Student: What surface does this nanobody cover on its target, a DnaJ-domain-containing protein from Gloeophyllaceae?

The target sequence is: MAMTFYDLLGIPKSATQDEVRLGFKKKALRTHPDKLSPDATPAERKAGETKFRNLHEAFETLSDPAKRRAYDLRLEAAARFLRTGREREFDATYAAAERLKKSAENLNAALEKMNKAKDELNMTVDNMLKSLREANPEWEARRQEALRRRESYSTQTS

The starting nanobody is: QVQLVESGGGSVQAGGSLRLSCAASGYTSSIIVMGWFRQAPGKEREGVAALTTDYGIAYYADSVKGRFTVSLDNAKNTVYLQMNSLKPEDTALYYCAAMVSVSGGGVPIRGPDYWGQGTQVTVSA

A model of the two together, with the target as the first chain:
């Protein structure tokens, strides 16, 4: 298993934001490039720089609530990925969840189609009414009188 | 739609090495996890290794830890499985698999969304 950002900072996944900050501070003080021996080889210096950079990346990610949520979702996705392939007897539950996901996608697509069709119908009706008004000027005069009788608020009845 | 094509399987003696490749094509930007599964005859399919496409977090089955390495080439949308110190018990049909993100975020309910056809690995004693 690869080391997580929580492992790098020496904190649990349940850590508070204060614990994230303290974890980073504690680790950074021990691994800061200024702590390297004057006798360190170029390879040792590069390893120290990489280690400090990795600590900083972990801190940047975990100290930002939005980035932390995204990171935690990726951890769960990877764990679920590998675990699901291991357990054949849960295939029926997995298949049921897949069917539900597909049904929800189909329903959302159907709702979008219905809304688009509704909008197109409303446009068609509006165009037809406009044409009738243009062909019947006396009809428009009577319509305006009826709207004035309905006070200042006119309802757009279809 | 995502298509996965495995290659690199074959026969090798115990102690040998093989490198499997899995090229992803289609709507690959939606992939969040790629990995490898294997199934020996008469046994349940088991996970071997998984890798996140953004943070590079790798998970391994205990049976392959330290011997197998999963890696990703983002430019080619290709995941690799380097298999070293191979044993006869590693003999199996190896499948590439991918998990894609869902609309609206959230934690995926199910495991892998797409599977390859598999590539055979045979390790002789």

Tutor: It mainly covers a helical stretch, target Y71 to L82, where the small A77 and A78 lie between the charged R74 and the aromatic F81. Numbering is sequential along each chain, with no antibody scheme. All structures and binding outcomes here are computed by a model, not measured.

Student: Each step makes a substitution in the best design so far. What does P112S, in CDR3, do?

Tutor: It is predicted to bind far worse. Binder P112 rests against target F81, whereas with serine the model finds no reliable pose. Serine is polar and more flexible, so it may give up both a nonpolar contact and a restraint on the loop.

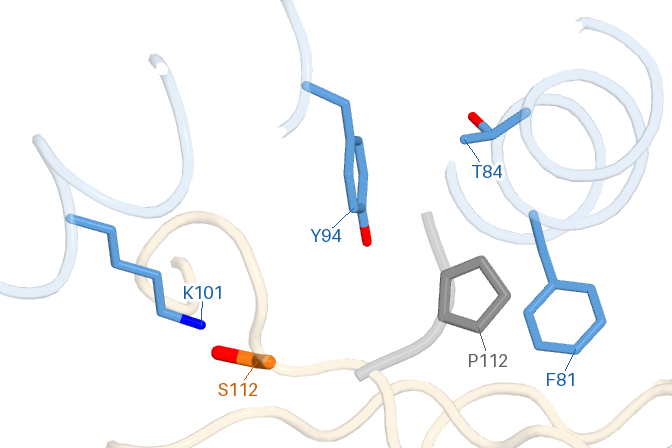
P112S on the earlier pose near target F81 and T84, with the old side chain gray, the new one orange and target residues blue. Throughout, dashed lines are the polar contacts of just the one model drawn; some don't hold up in repeat predictions, and the text doesn't count them.

Student: And an aromatic ring there, P112F?

Tutor: That also ranks far lower. The proline's contact with target F81 gives way to an uncertain placement of the binder. Nonpolar character alone seems insufficient, and the large ring may not fit.

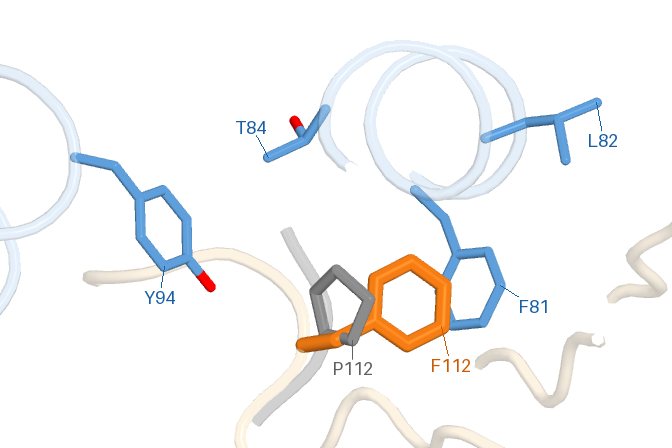
P112F on the earlier pose, beside target F81, L82 and T84.

Student: How about P112L?

Tutor: Predicted binding is weaker, though the drop is smaller. Again there is no dependable pose to inspect. Since polar, aromatic and aliphatic replacements all lose, proline's particular shape probably matters beside target F81. The proline stays.

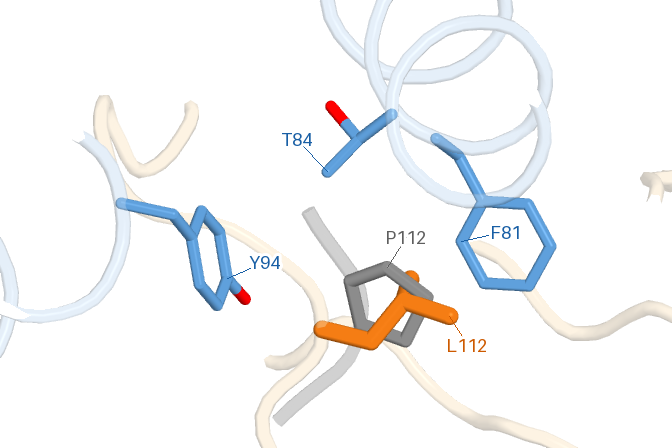
P112L on the earlier pose, with target F81, T84 and Y94.

Student: What happens at another CDR3 proline, with P108I?

Tutor: The design is less likely to bind, by the model. Binder P108 touches target A77, and its backbone hydrogen-bonds to target R80. The isoleucine variant cannot be placed with confidence, perhaps because proline holds the loop in shape for those contacts.

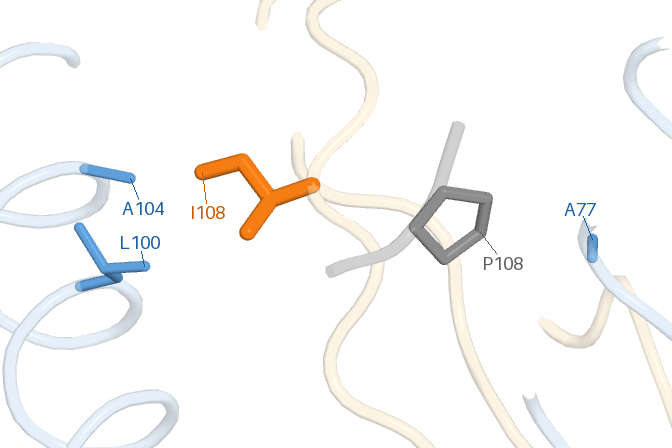
P108I with target A77, L100 and A104.

Student: What about G35R, in CDR1?

Tutor: The modelled interaction gets much weaker. Binder G35 only grazes target F81, and arginine yields no trustworthy pose. A glycine can matter for the space it leaves, and a long, charged side chain plausibly crowds the target's ring.

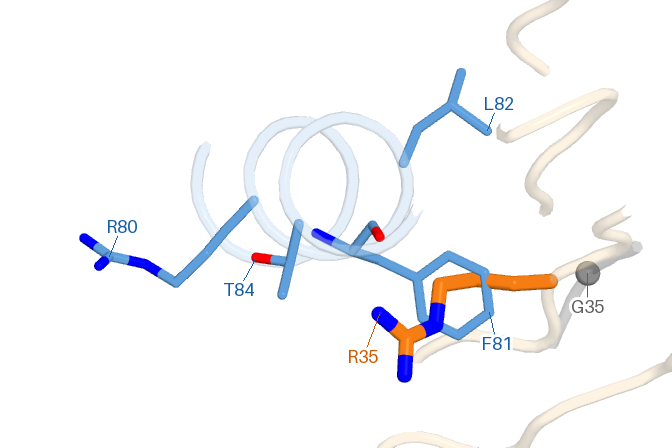
G35R on the earlier pose, near target R80, F81 and L82.

Student: Does R110Y, in CDR3, change anything?

Tutor: It ranks about the same. Binder R110 hardly reaches target R80, while tyrosine lies against target T93 and A97, and binder V107 picks up target A77. These added contacts bring no clear benefit, so the starting design remains the best so far.

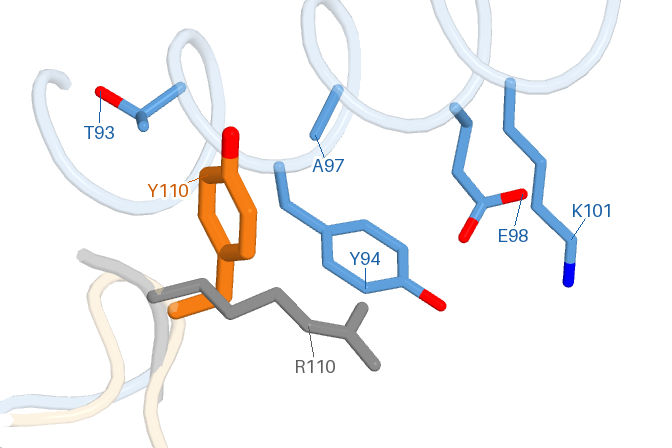
R110Y among target T93, Y94 and A97.

Student: How does T52V, in CDR2, fare?

Tutor: It is predicted to bind better and is carried forward. Threonine only brushes target R74 and A78, whereas valine settles against R74. Swapping a hydroxyl for a methyl probably suits the nonpolar stem of that arginine. Elsewhere, binder F37 gains target T84 and binder Y59 gains target A2, while binder D54 stops packing against R74 but keeps its salt bridge.

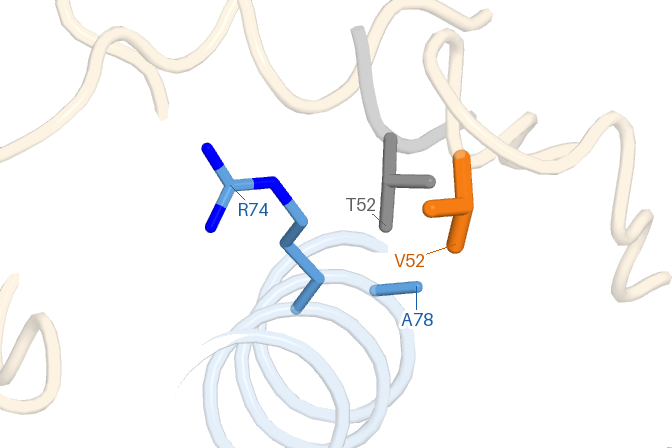
T52V beside target R74 and A78.

Student: With V52 in place, what does V33I do?

Tutor: It ranks lower and is dropped. Binder V33 nestles against target A77, A78 and F81, and the isoleucine version has no convincing pose. The fit against the helix may be too snug for even one more carbon.

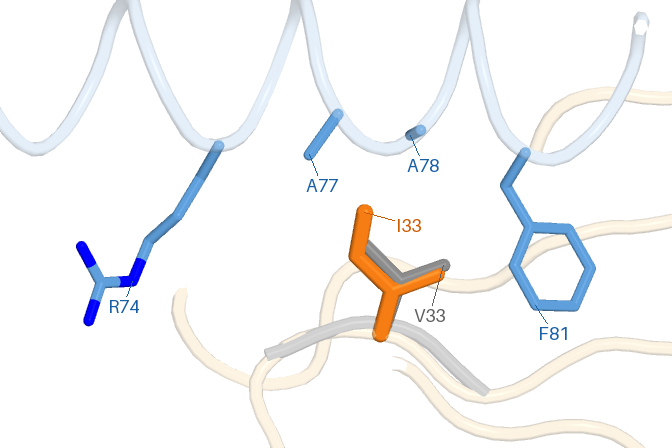
V33I on the earlier pose, facing target A77, A78 and F81.

Student: And the opposite exchange in CDR3, I109V?

Tutor: Predicted binding is essentially unchanged. Isoleucine skims target R80 and F90, while valine meets target Y94, and binder Y59 loses target A2. The contacts shift without an evident advantage, so I109 stays.

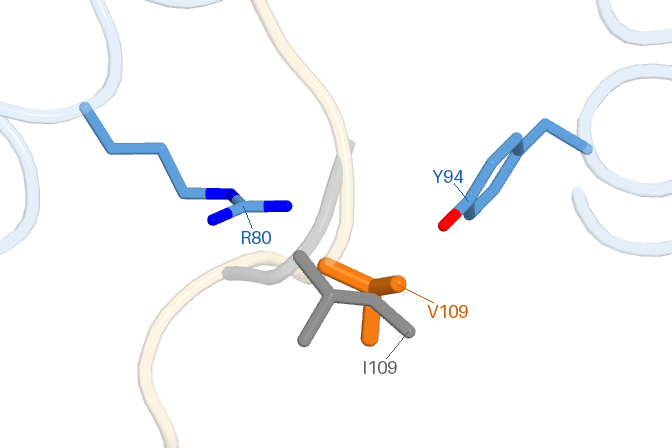
I109V near target R80 and Y94, with the old binder laid onto the new pose.

Student: What comes of I57T, in CDR2?

Tutor: It ranks level with the best design so far and is not kept. Isoleucine contacts target A2, Y71 and L75. Threonine contacts target T4 and L75 and hydrogen-bonds to Y71, while binder Y59 also reaches L75. The new polar contact may roughly offset the lost nonpolar surface.

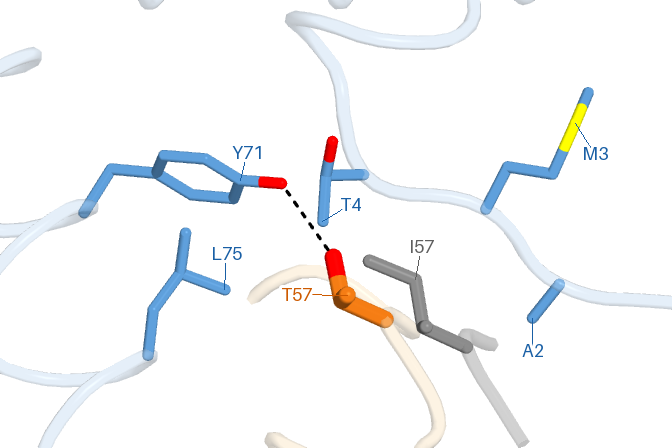
I57T with target A2, T4, Y71 and L75.

Student: What if a charge is removed, with D54I?

Tutor: The modelled interaction holds about steady. Binder D54 forms a salt bridge with target R74, which isoleucine scarcely touches. That bridge appears dispensable, possibly because water competes for both charges. With nothing gained, D54 remains.

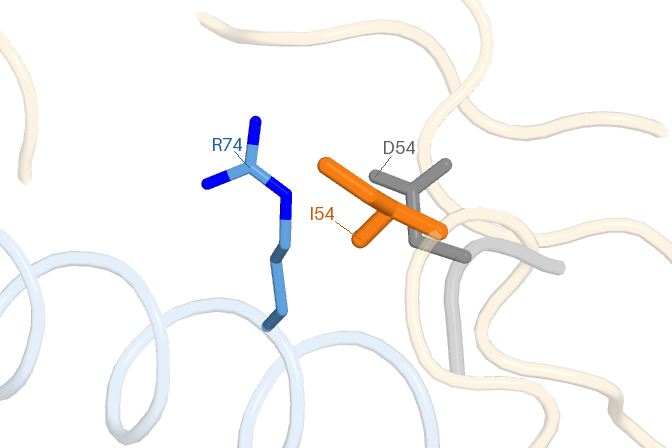
D54I next to target R74.

Student: How about G106Y, in CDR3?

Tutor: It is about as likely to bind, by the model, and is not adopted. Neither glycine nor tyrosine makes a consistent target contact here, and binder Y59 loses target A2. The added ring seems to find no partner.

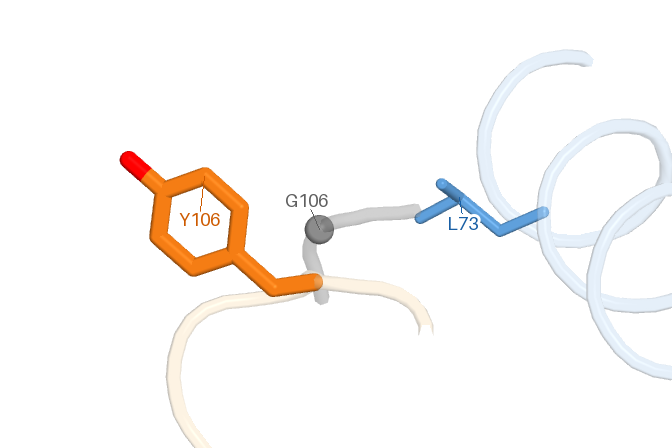
G106Y with target L73.

Student: What does a larger ring do in CDR2, with Y59W?

Tutor: It is predicted to bind worse. Tyrosine lies against target A2 and A78, and tryptophan against target M1, A78 and A79. Binder A50 gains target L82, but binder F37 and P112 both lose target T84. The extra bulk may shift the nanobody at the expense of those more distant contacts.

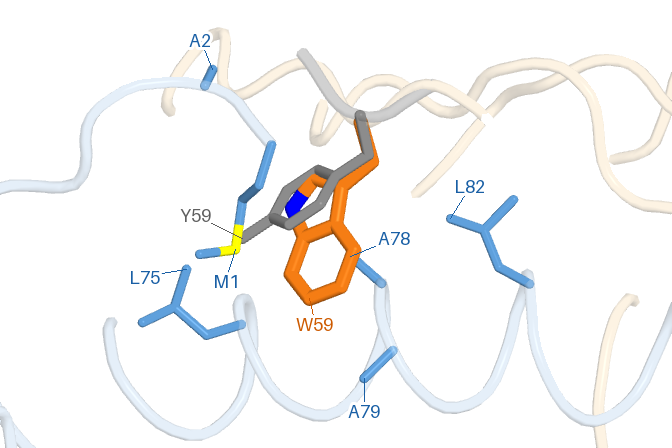
Y59W among target M1, A2, A78 and A79.

Student: And I32A, in CDR1?

Tutor: Predicted binding is weaker. Binder I32 leans on target R74, and with alanine the model cannot settle on a pose. A lone methyl group is probably too short to supply that contact.

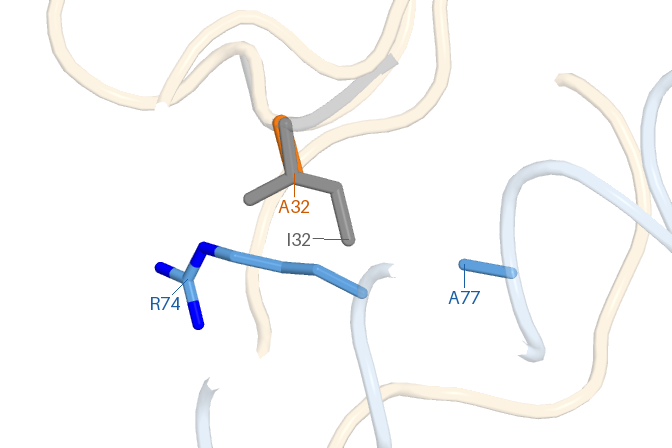
I32A on the earlier pose, near target R74 and A77.

Student: What about I32D at the same position?

Tutor: This step leaves the ranking about where it is. Aspartate keeps the packing against target R74 and adds a salt bridge to it. Binder A50 gains target L82 and binder I57 gains target T4, while binder Y55 loses R74 and binder Y59 loses target A2. Taken with alanine, this suggests that reaching the arginine matters, whether the side chain is nonpolar or acidic. I32 is retained.

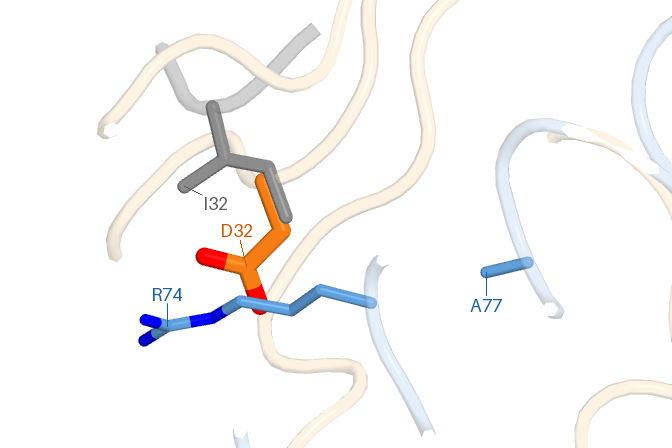
I32D beside target R74 and A77.

Student: How does I57S turn out?

Tutor: It ranks far higher and joins T52V in the best design so far. In place of isoleucine's contacts with target A2, Y71 and L75, serine touches target T4 and Y71 and hydrogen-bonds to Y71. Binder A58 gains a backbone-to-backbone hydrogen bond with target M3, and binder A50 gains target A78 and L82.

Threonine also bonds to target Y71 without any improvement, so that bond alone is an unlikely explanation. Serine lacks threonine's methyl, and its smaller size may let CDR2 sit closer to both the helix and the target's N-terminal segment.

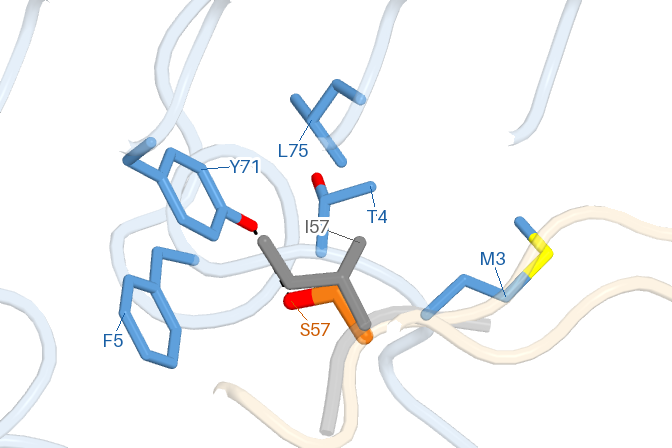
I57S near target M3, T4 and Y71, with the old binder laid onto the new pose.

Student: On that background, what does Y59L do?

Tutor: The modelled interaction gets stronger, and the substitution is kept. Tyrosine at this stage touches target T4, L75, A78 and A79. Leucine retains only A78 and A79, and binder S57 loses target T4, so the contacts alone do not explain the gain. A compact nonpolar side chain may fit these alanines better, which agrees with tryptophan's loss on the earlier background.

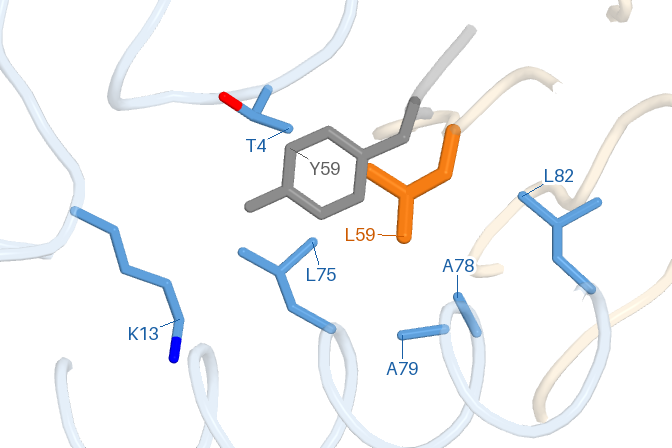
Y59L with target T4, L75, A78 and A79.

Student: What about A97S, in the binder's CDR3?

Tutor: Predicted binding hardly moves. Alanine and serine both sit against target F81, so a small side chain seems acceptable with or without a hydroxyl. The alanine stays.

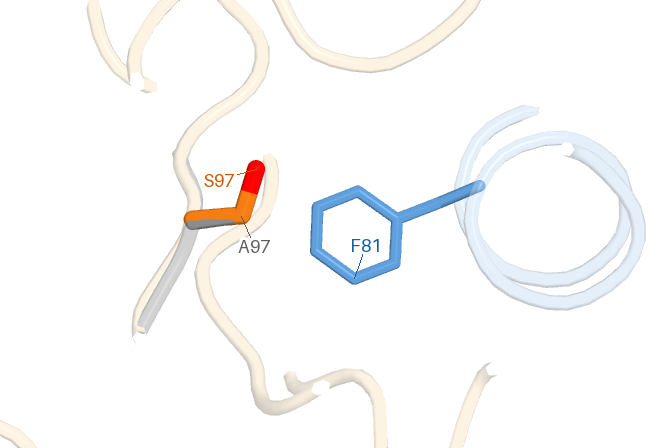
Binder A97S beside target F81.

Student: Which design is best overall?

Tutor: It is T52V+I57S+Y59L, with every substitution in CDR2. It is predicted to bind far better than the start, and the model is confident of its interface.

Its sequence is: QVQLVESGGGSVQAGGSLRLSCAASGYTSSIIVMGWFRQAPGKEREGVAALVTDYGSALYADSVKGRFTVSLDNAKNTVYLQMNSLKPEDTALYYCAAMVSVSGGGVPIRGPDYWGQGTQVTVSA

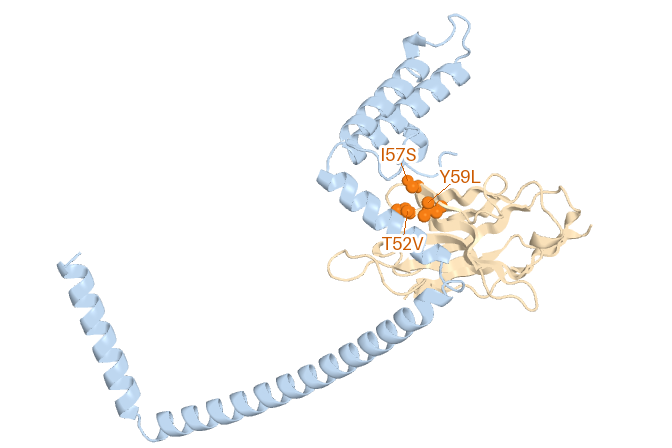
The whole final complex, with the target pale blue, the binder pale orange and the side chains of T52V+I57S+Y59L as orange spheres.

Student: So what does this target want from a binder?

Tutor: The predictions favor a close, mostly nonpolar fit around target F81, supplied by binder V33, F37, A50, A97, M99 and P112. Around target R74, they favor valine at binder position 52 and a side chain at 32 that reaches the arginine, either isoleucine or aspartate. Binder Y55 spans target F5, Y71 and R74, though no substitution tests it.

They also favor a small hydrogen-bonding serine at binder 57, facing target Y71, with the neighboring backbone paired to target M3. At binder 59, leucine is preferred over the aromatic rings against target A78 and A79.

By the model, the changes to avoid in the binder are replacing P108 or P112, enlarging V33, putting arginine at 35 or tryptophan at 59, and trimming 32 to alanine. The substitutions tried at 54, 97, 106, 109 and 110 make little predicted difference. Overall, the predictions favor side chains sized to fit this helix over ones that simply add contacts.